User: The target is an antitoxin Xre/MbcA/ParS-like toxin-binding domain-containing protein from Pseudomonas.

Target: MPLGYDPNAPKQAVNLLVNGDLLDRAAAIDLNLSAVLENAIAEAVAQSHECEQGLEESRDAILDESVDQIDPNVLTAAIGVFGGATQAKKWLTTPARALGNKRPAEANIEQVMDLIGRIEHGFGA

Starting minibinder: SDYMKMAMIMELRRLIRMTNRRIAMLKRLYARTGDQEIARMIQAVSSINSAYNERLFELVNELF

Predicted starting complex, target first:
């Protein structure tokens, strides 16, 4: 499960108390409170699951089929270079000169892994 | 020059890793304490981390 939860599950309302000044500031920048809260909850749940020994991951092959647009090994390597999944995916979808202006997500996987290595290690020199 | 750009890429990656670790630590501390000073520190370090990421992306695009 790429996100650790089903992002398409039905939304539920929750009642919360939040600092009023913080809410005013959030409104001033048009912040999506529901999105921010969902991300914070997902992050906290993911941290709690690090000690969870889940053995029913036999179904993850089906989930991998649904998100095979980006090779998992390429994504992992790109995350290592850019320090986060968002930044990695931005690079993976931007045409790169070293790949003949192909997007890394759409280029030959071995060429992409070589390019990532060059970025990571400074041309191998 | 390409050498200078590559050196900057390596330094930015180090700074991104360092600031990512600091943000993670500060977030854990904020979750336990609710301390508004920690919340401000998280925002400040996150802005710096974001600037590093933007610069890294620019340099990688220029060089590769």
């Amino acid at each position: 499960m790429p996100l650790g939860y089903d992002p398409n599950a039905p939304k539920q309302a929750v009642n919360l108390l939040v600092n009023g000044d913080l809410l005013d500031r959030a409104a001033a920048i048009d912040l999506n409170l529901s999105a921010v809260l969902e991300n914070a909850i997902a992050e906290a749940v993911a941290q709690s699951h690090e000690c969870e020994q889940g053995l029913e991951e036999s179904r993850d092959a089906i989930l991998d089929e649904s998100v095979d647009q980006i090779d998992p090994n390429v994504l992992t390597a790109a995350i290592g270079v850019f320090g986060g999944a968002t930044q990695a995916k931005k690079w993976l979808t931007t045409p790169a000169r070293a790949l003949g202006n192909k997007r890394p997500a759409e280029a030959n996987i071995e060429q992409v892994m070589d390019l990532i290595g060059r970025i990571e290690h400074g041309f191998g020199a | 020059s390409d050498y200078m750009k590559m050196a900057m890429i390596m330094e930015l990656r180090r700074l991104i890793r360092m600031t990512n670790r600091r943000i993670a630590m500060l977030k854990r501390l904020y979750a336990r304490t609710g301390d508004q000073e920690i919340a401000r520190m998280i925002q400040a370090v996150s802005s710096i981390n974001s600037a590093y990421n933007e610069r890294l992306f620019e340099l990688v695009n220029e060089l590769f």

Model: All structures and binding outcomes here are computed, not measured.

User: What do the binder swaps p.Met6Ile and p.Phe57Asn do?

Model: This candidate is predicted to bind far worse, so the starting design stays. Originally, Met6 meets target Gly122 and Phe123, and Phe57 lies against target Lys90, Trp91 and Thr94. Losing that aromatic cover may matter, but no reliable new pose shows why.

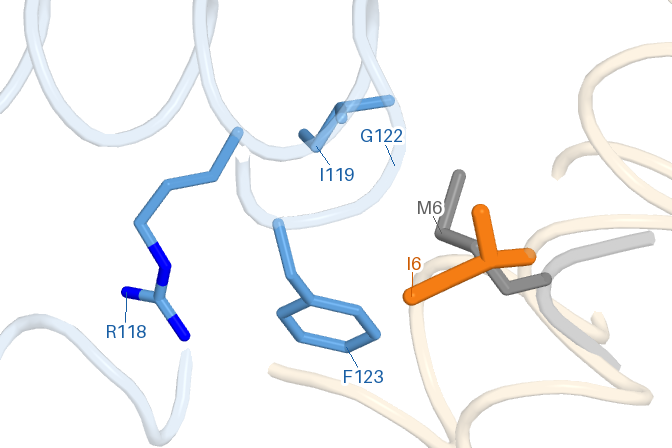
The p.Met6Ile swap on the earlier pose, with the old side chain gray, the new orange, and target Gly122 and Phe123 blue. These views use one predicted model apiece and draw its polar contacts as dashes; a bond that most other predictions lack is treated as absent in the text.

User: And p.Arg13Ile with p.Ile38Thr?

Model: It is a far better predicted binder and becomes the best design so far. Arg13 hydrogen-bonds to the target backbone, including Gly80, and salt-bridges target Glu120. Ile13 instead rests on target Val81, while binder Arg17 takes over the Gly80 bond and salt bridge, plausibly a better division of labor. Binder position 38 makes no lasting contact either way.

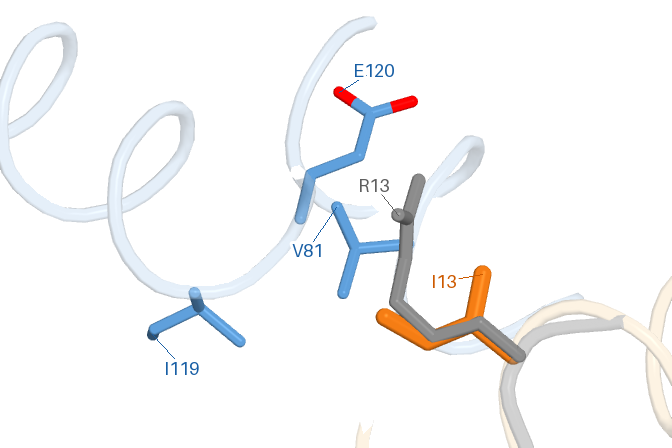
The p.Arg13Ile swap on the new pose, beside target Val81 and Glu120.

User: What about p.Ser47Glu and p.Asn61Gln?

Model: The candidate is predicted to bind better, and both swaps carry forward. Asn61 bonds through its backbone to target Arg97; Gln61 hydrogen-bonds to the backbone of target Pro95, perhaps thanks to its longer reach. Binder position 47 stays off the interface, though it could contribute.

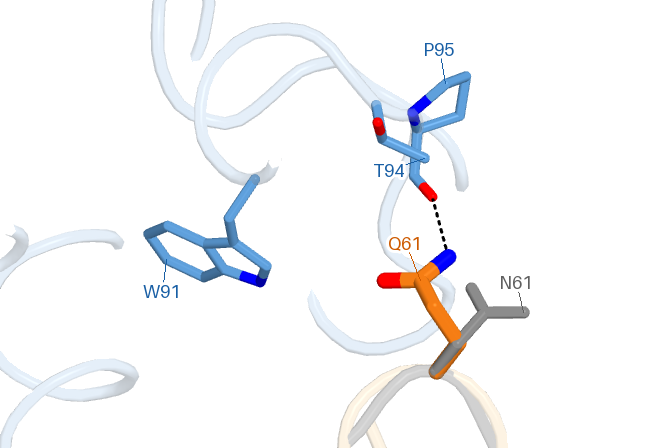
The p.Asn61Gln swap near target Thr94 and Pro95.

User: How do p.Ile16Glu and p.Ala31Asp fare?

Model: They give a poorer predicted binder and are dropped. Ile16 and Glu16 both graze target Phe82 and Gly83. Asp31 loses alanine's backbone bond to target Val36 and only brushes target Asn39, while binder Lys27 leaves target Pro2 and Leu3. Unpaired charges may be costly here.

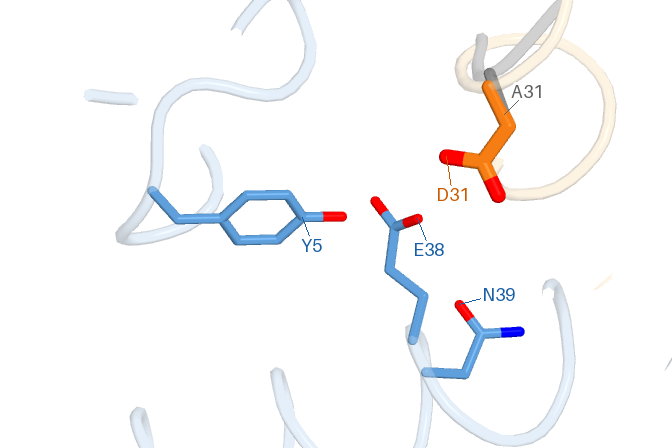
The p.Ala31Asp swap on the new pose, near target Glu38 and Asn39.

User: And p.Tyr30Phe with p.Ser46Ala?

Model: It is predicted to bind about equally, so neither is kept. Without its hydroxyl, the ring shifts from target Leu3 and Pro7 to Ala35, and Ala46 loses serine's contact with target Pro2. A new salt bridge from binder Lys27 to target Glu43 may compensate.

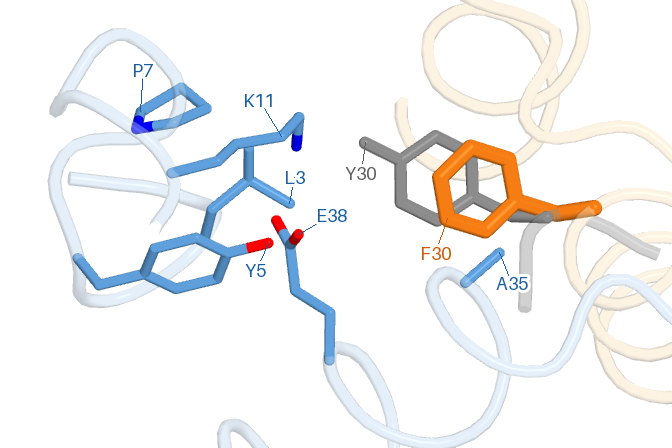
The p.Tyr30Phe swap among target Leu3, Pro7 and Ala35.

User: What happens with p.Met6Trp and p.Arg32Phe?

Model: This candidate is predicted to bind worse and is set aside. Bulkier Trp6 keeps target Gly122 and Phe123 but loses Ile119. Arg32 skims target Asn32 and Ala35, whereas Phe32 meets target Ile29 and Leu31. That hydrophobic gain apparently cannot offset the losses, which include binder Lys27's hold on target Pro2 and Leu3.

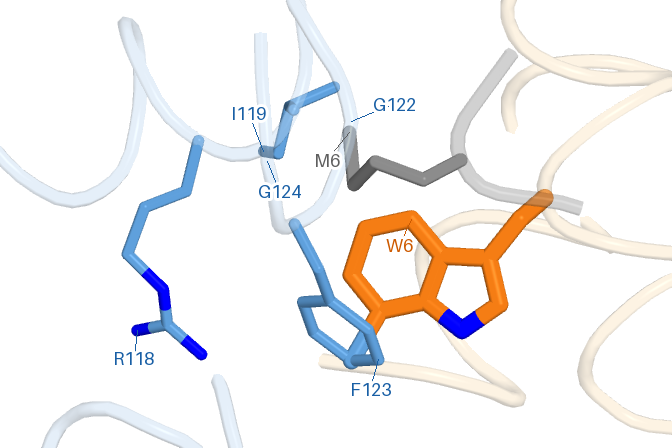
The p.Met6Trp swap beside target Ile119, Gly122 and Phe123.

User: And p.Met6Gln with p.Glu62Pro?

Model: It is a far poorer predicted binder and is discarded. Gln6 keeps target Gly122 but loses Ile119 and Phe123. Pro62 loses glutamate's backbone bond to target Arg97. Proline lacks an amide hydrogen and may distort this helix end.

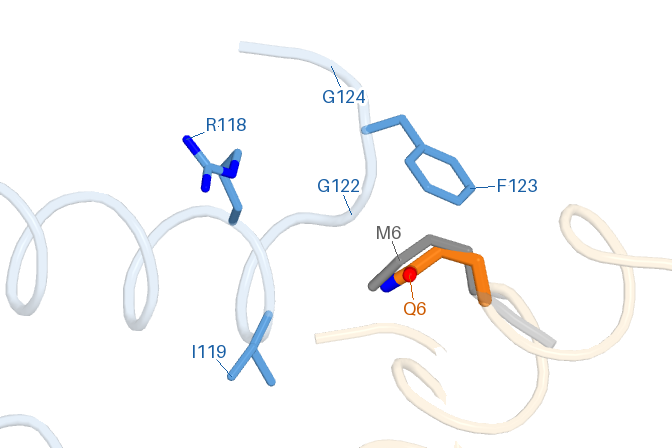
The p.Met6Gln swap near target Ile119, Gly122 and Phe123.

User: What about p.Val60Ala and p.Phe64Val?

Model: The result is predicted to bind far worse, so neither stays. Val60 contacts target Phe82 and Ile119. Phe64 nestles among target Leu115, Arg118, Ile119 and Phe123, bonding backbone to backbone with target Arg97 and Ala98. The candidate cannot be placed confidently; smaller side chains probably underfill this hydrophobic patch.

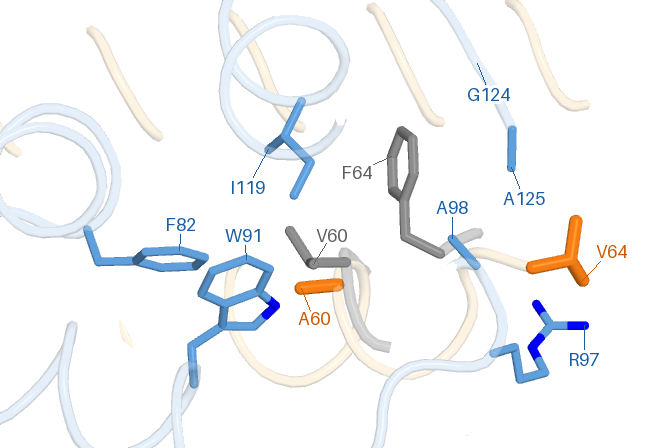
The p.Phe64Val and p.Val60Ala swaps on the earlier pose, with target Phe82, Arg97 and Ile119.

User: And p.Met6Ser with p.Thr33Gln?

Model: It is a comparable predicted binder, leaving the best design so far unchanged. Ser6 reduces methionine's packing to a brush with target Gly122, while Gln33 retains threonine's backbone bond to target Asn32. Met6 seems dispensable, though new contacts, including binder Gln36 with target Asn8, may compensate.

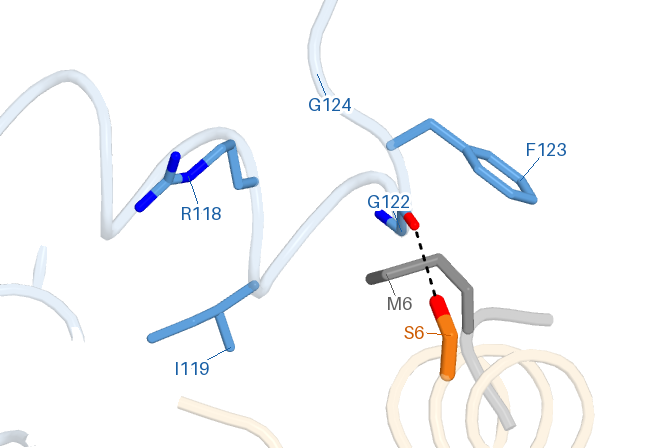
The p.Met6Ser swap beside target Gly122 and Phe123.

User: How about p.Ile16Thr, p.Ala31Ser and p.Asn53Glu?

Model: Together they make a poorer predicted binder and are dropped. Thr16 grazes target Val81 instead of Phe82 and Gly83. Ser31 switches its backbone partner from target Val36 to Asn32 and bonds to target Asn39. Glu53 stays against target Gln87, adding a backbone bond. Binder contacts lost at target Pro2 and Leu3 may outweigh these gains.

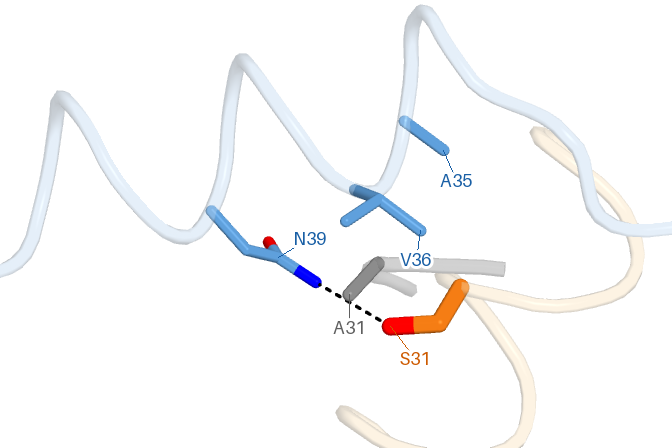
The p.Ala31Ser swap near target Val36 and Asn39.

User: And p.Arg32Ile with p.Leu56Arg?

Model: This candidate is predicted to bind far worse and is discarded. Arg32 only skims the target, but Leu56 sits against target Phe82. No trustworthy pose emerges; putting a charge at that nonpolar contact is the likelier problem.

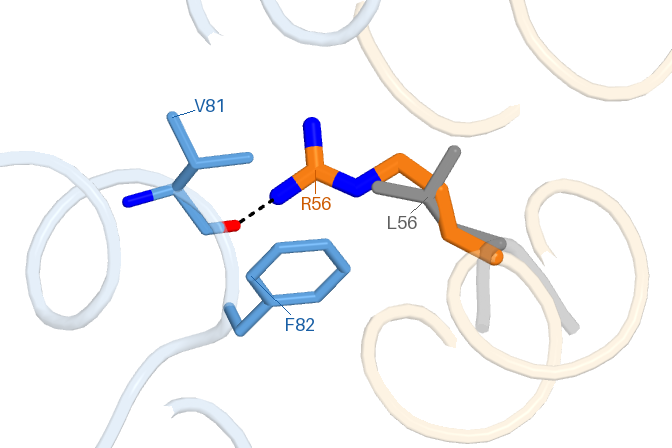
The p.Leu56Arg swap beside target Val81 and Phe82.

User: What do p.Ile13Tyr, p.Thr33Met and p.Asn53Val do?

Model: They yield a far poorer predicted binder, so none is kept. Beforehand, Ile13 meets target Val81 and Glu120, Thr33 bonds through its backbone to target Asn32, and Asn53 touches target Gln87. Tyrosine may crowd its site, but without a dependable pose the cause is unclear.

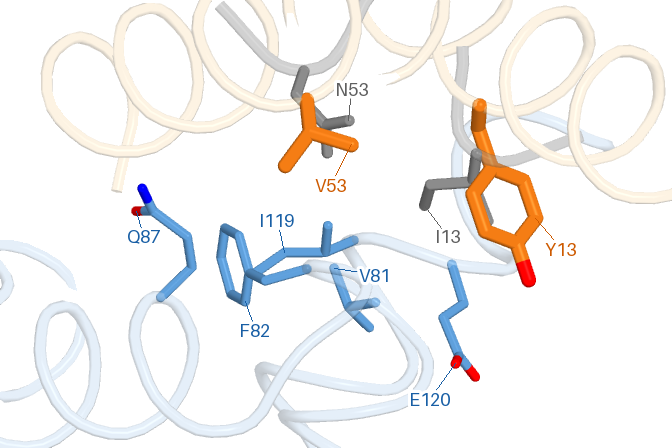
The p.Ile13Tyr and p.Asn53Val swaps with target Val81, Gln87 and Glu120.

User: And p.Gln43Ser, p.Asn53Lys and p.Glu62Asp?

Model: This candidate is predicted to bind better and becomes the best design so far. Lys53 keeps target Gln87 and also reaches Gly83. Shorter Ser43 loosens contact with target Pro2, and Asp62 preserves the backbone bond to target Arg97. Lysine's long chain may help, though its effect is not isolated.

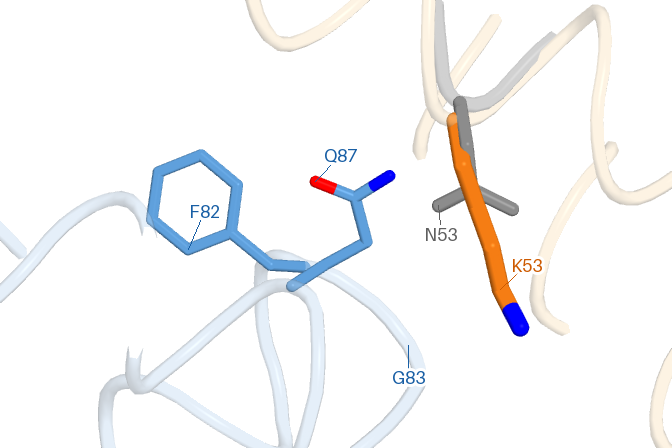
The p.Asn53Lys swap near target Gly83 and Gln87.

User: What about p.Met6Ser with p.Met10Tyr?

Model: It is predicted to bind about the same and is not adopted. Ser6 loses target Ile119 and Phe123 but hydrogen-bonds to target Gly122's backbone. Tyr10 leaves target His121 and Gly122, merely brushing Glu120. Binder Ile9 now covers target Ile119, possibly standing in for Met6.

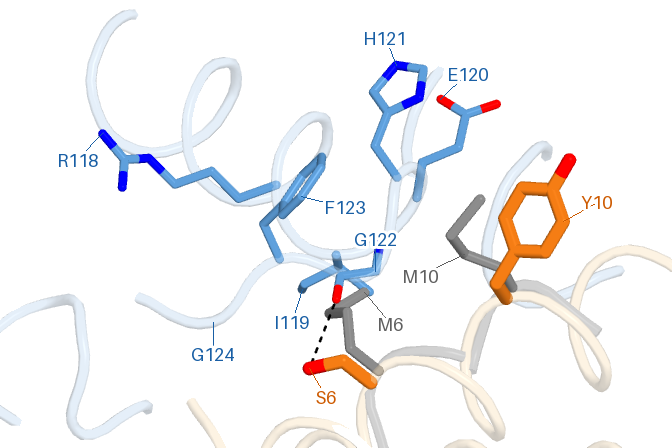
The p.Met6Ser and p.Met10Tyr swaps beside target Glu120, His121 and Gly122.

User: And p.Tyr30Trp with p.Ala31Leu?

Model: They make a similar predicted binder, so neither stays. Trp30 exchanges tyrosine's hydrogen bond to target Glu38 for packing against target Glu38 and Asn39. Leu31 likewise replaces a backbone bond to target Val36 with packing. The exchanges seem to balance.

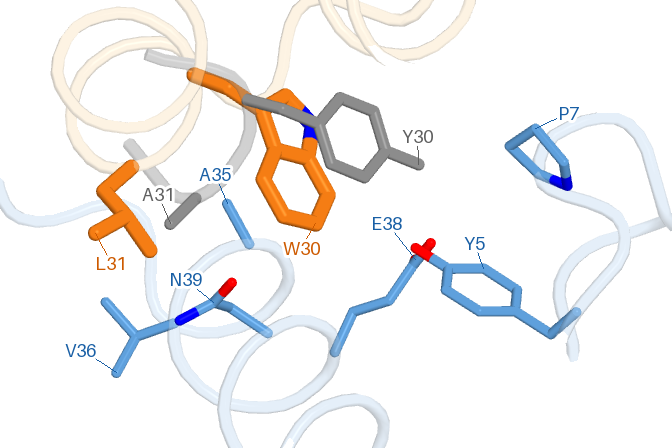
The p.Ala31Leu and p.Tyr30Trp swaps near target Val36, Glu38 and Asn39.

User: How do p.Tyr30Phe and p.Gln36Asn fare?

Model: The candidate is predicted to bind about as well and is not kept. Phe30 loses the hydrogen bond to target Glu38 but lies against target Ala35, Glu38 and Asn39. Asn36 bonds to target Lys11 instead of Pro7's backbone. Binder Ala31 loses its contacts while binder Arg40 gains target Asn8, suggesting an adaptable region.

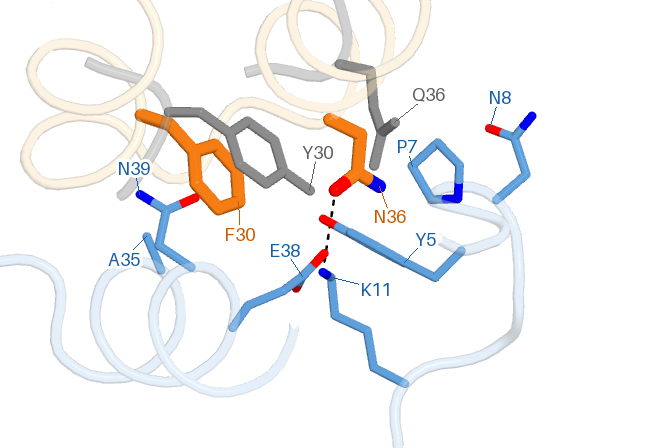
The p.Tyr30Phe and p.Gln36Asn swaps with target Pro7, Lys11 and Glu38.

User: And p.Ile13Arg, p.Met18Glu and p.Ala31Leu?

Model: This is a poorer predicted binder and is dropped. Arg13 replaces isoleucine's packing against target Val81 with bonds to the target backbone, while binder Arg17 loses target Gly80 and Glu120. Binder position 18 remains off the interface, and Leu31 loses the bond to target Val36. Since Leu31 is tolerated alongside Trp30, competition between the arginines is a plausible cause.

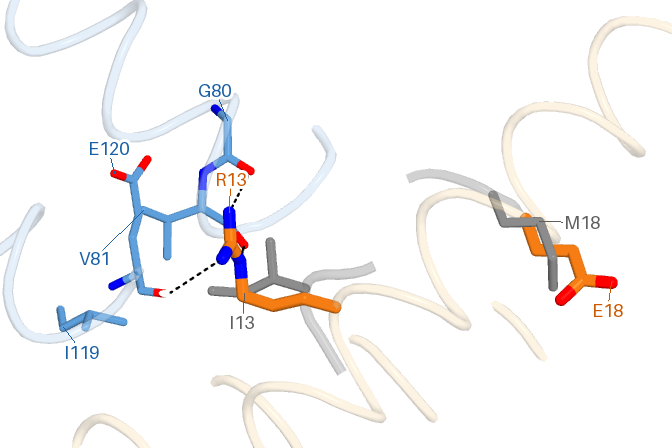
The p.Ile13Arg and p.Met18Glu swaps with target Gly80, Val81 and Glu120.

User: What about p.Ile13Phe, p.Ser46Glu and p.Asp62Glu?

Model: The candidate is predicted to bind far worse and is discarded. Phe13 adds target Ile119 to isoleucine's contacts, but binder Arg17 loses target Gly80 and Glu120, and binder Asn20 loses target Gly83. The ring may displace these polar links. Glu46 also loses target Pro2, while Glu62 keeps the backbone bond to target Arg97.

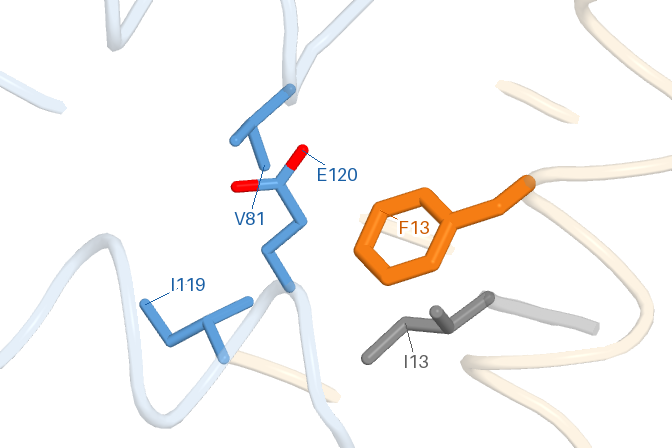
The p.Ile13Phe swap beside target Val81, Ile119 and Glu120.

User: Which design is best overall, and what does this target want?

Model: The best carries p.Arg13Ile, p.Ile38Thr, p.Gln43Ser, p.Ser47Glu, p.Asn53Lys, p.Asn61Gln and p.Glu62Asp. It is predicted to bind far better than the start, with a confidently modelled interface.

Final sequence: SDYMKMAMIMELIRLIRMTNRRIAMLKRLYARTGDQETARMISAVSEINSAYKERLFELVQDLF

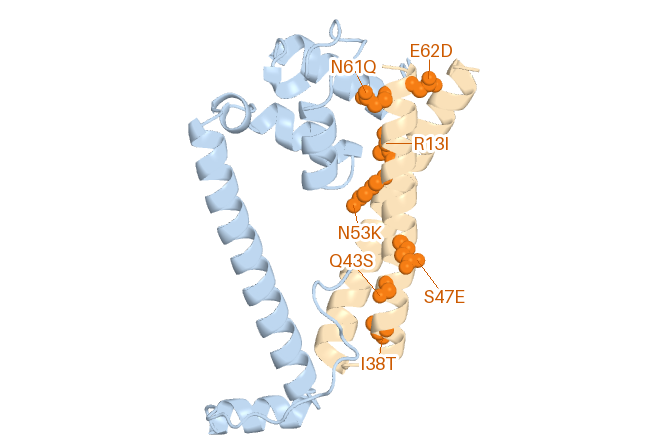
The final complex, with the target pale blue, the binder pale orange and side chains changed from the start as orange spheres.

The predictions favor hydrophobic binder residues Leu56, Phe57, Val60 and Phe64 over the target surface around Phe82, Trp91, Ile119 and Phe123, with the binder's tail bonding through its backbone to target Arg97 and Ala98. They also favor compact, nonpolar Ile13 against target Val81, leaving binder Arg17 to pair with target Glu120 and binder Asn20 to bond with target Gly83. The binder's long, polar Lys53 and Gln61 accompany gains, while its positions 6 and 30 tolerate some variety.

Because the swaps come in groups, individual roles remain inferences. The predictions argue against arginine or aromatics at binder position 13, proline at 62, and shrinking the hydrophobic cluster or making it polar.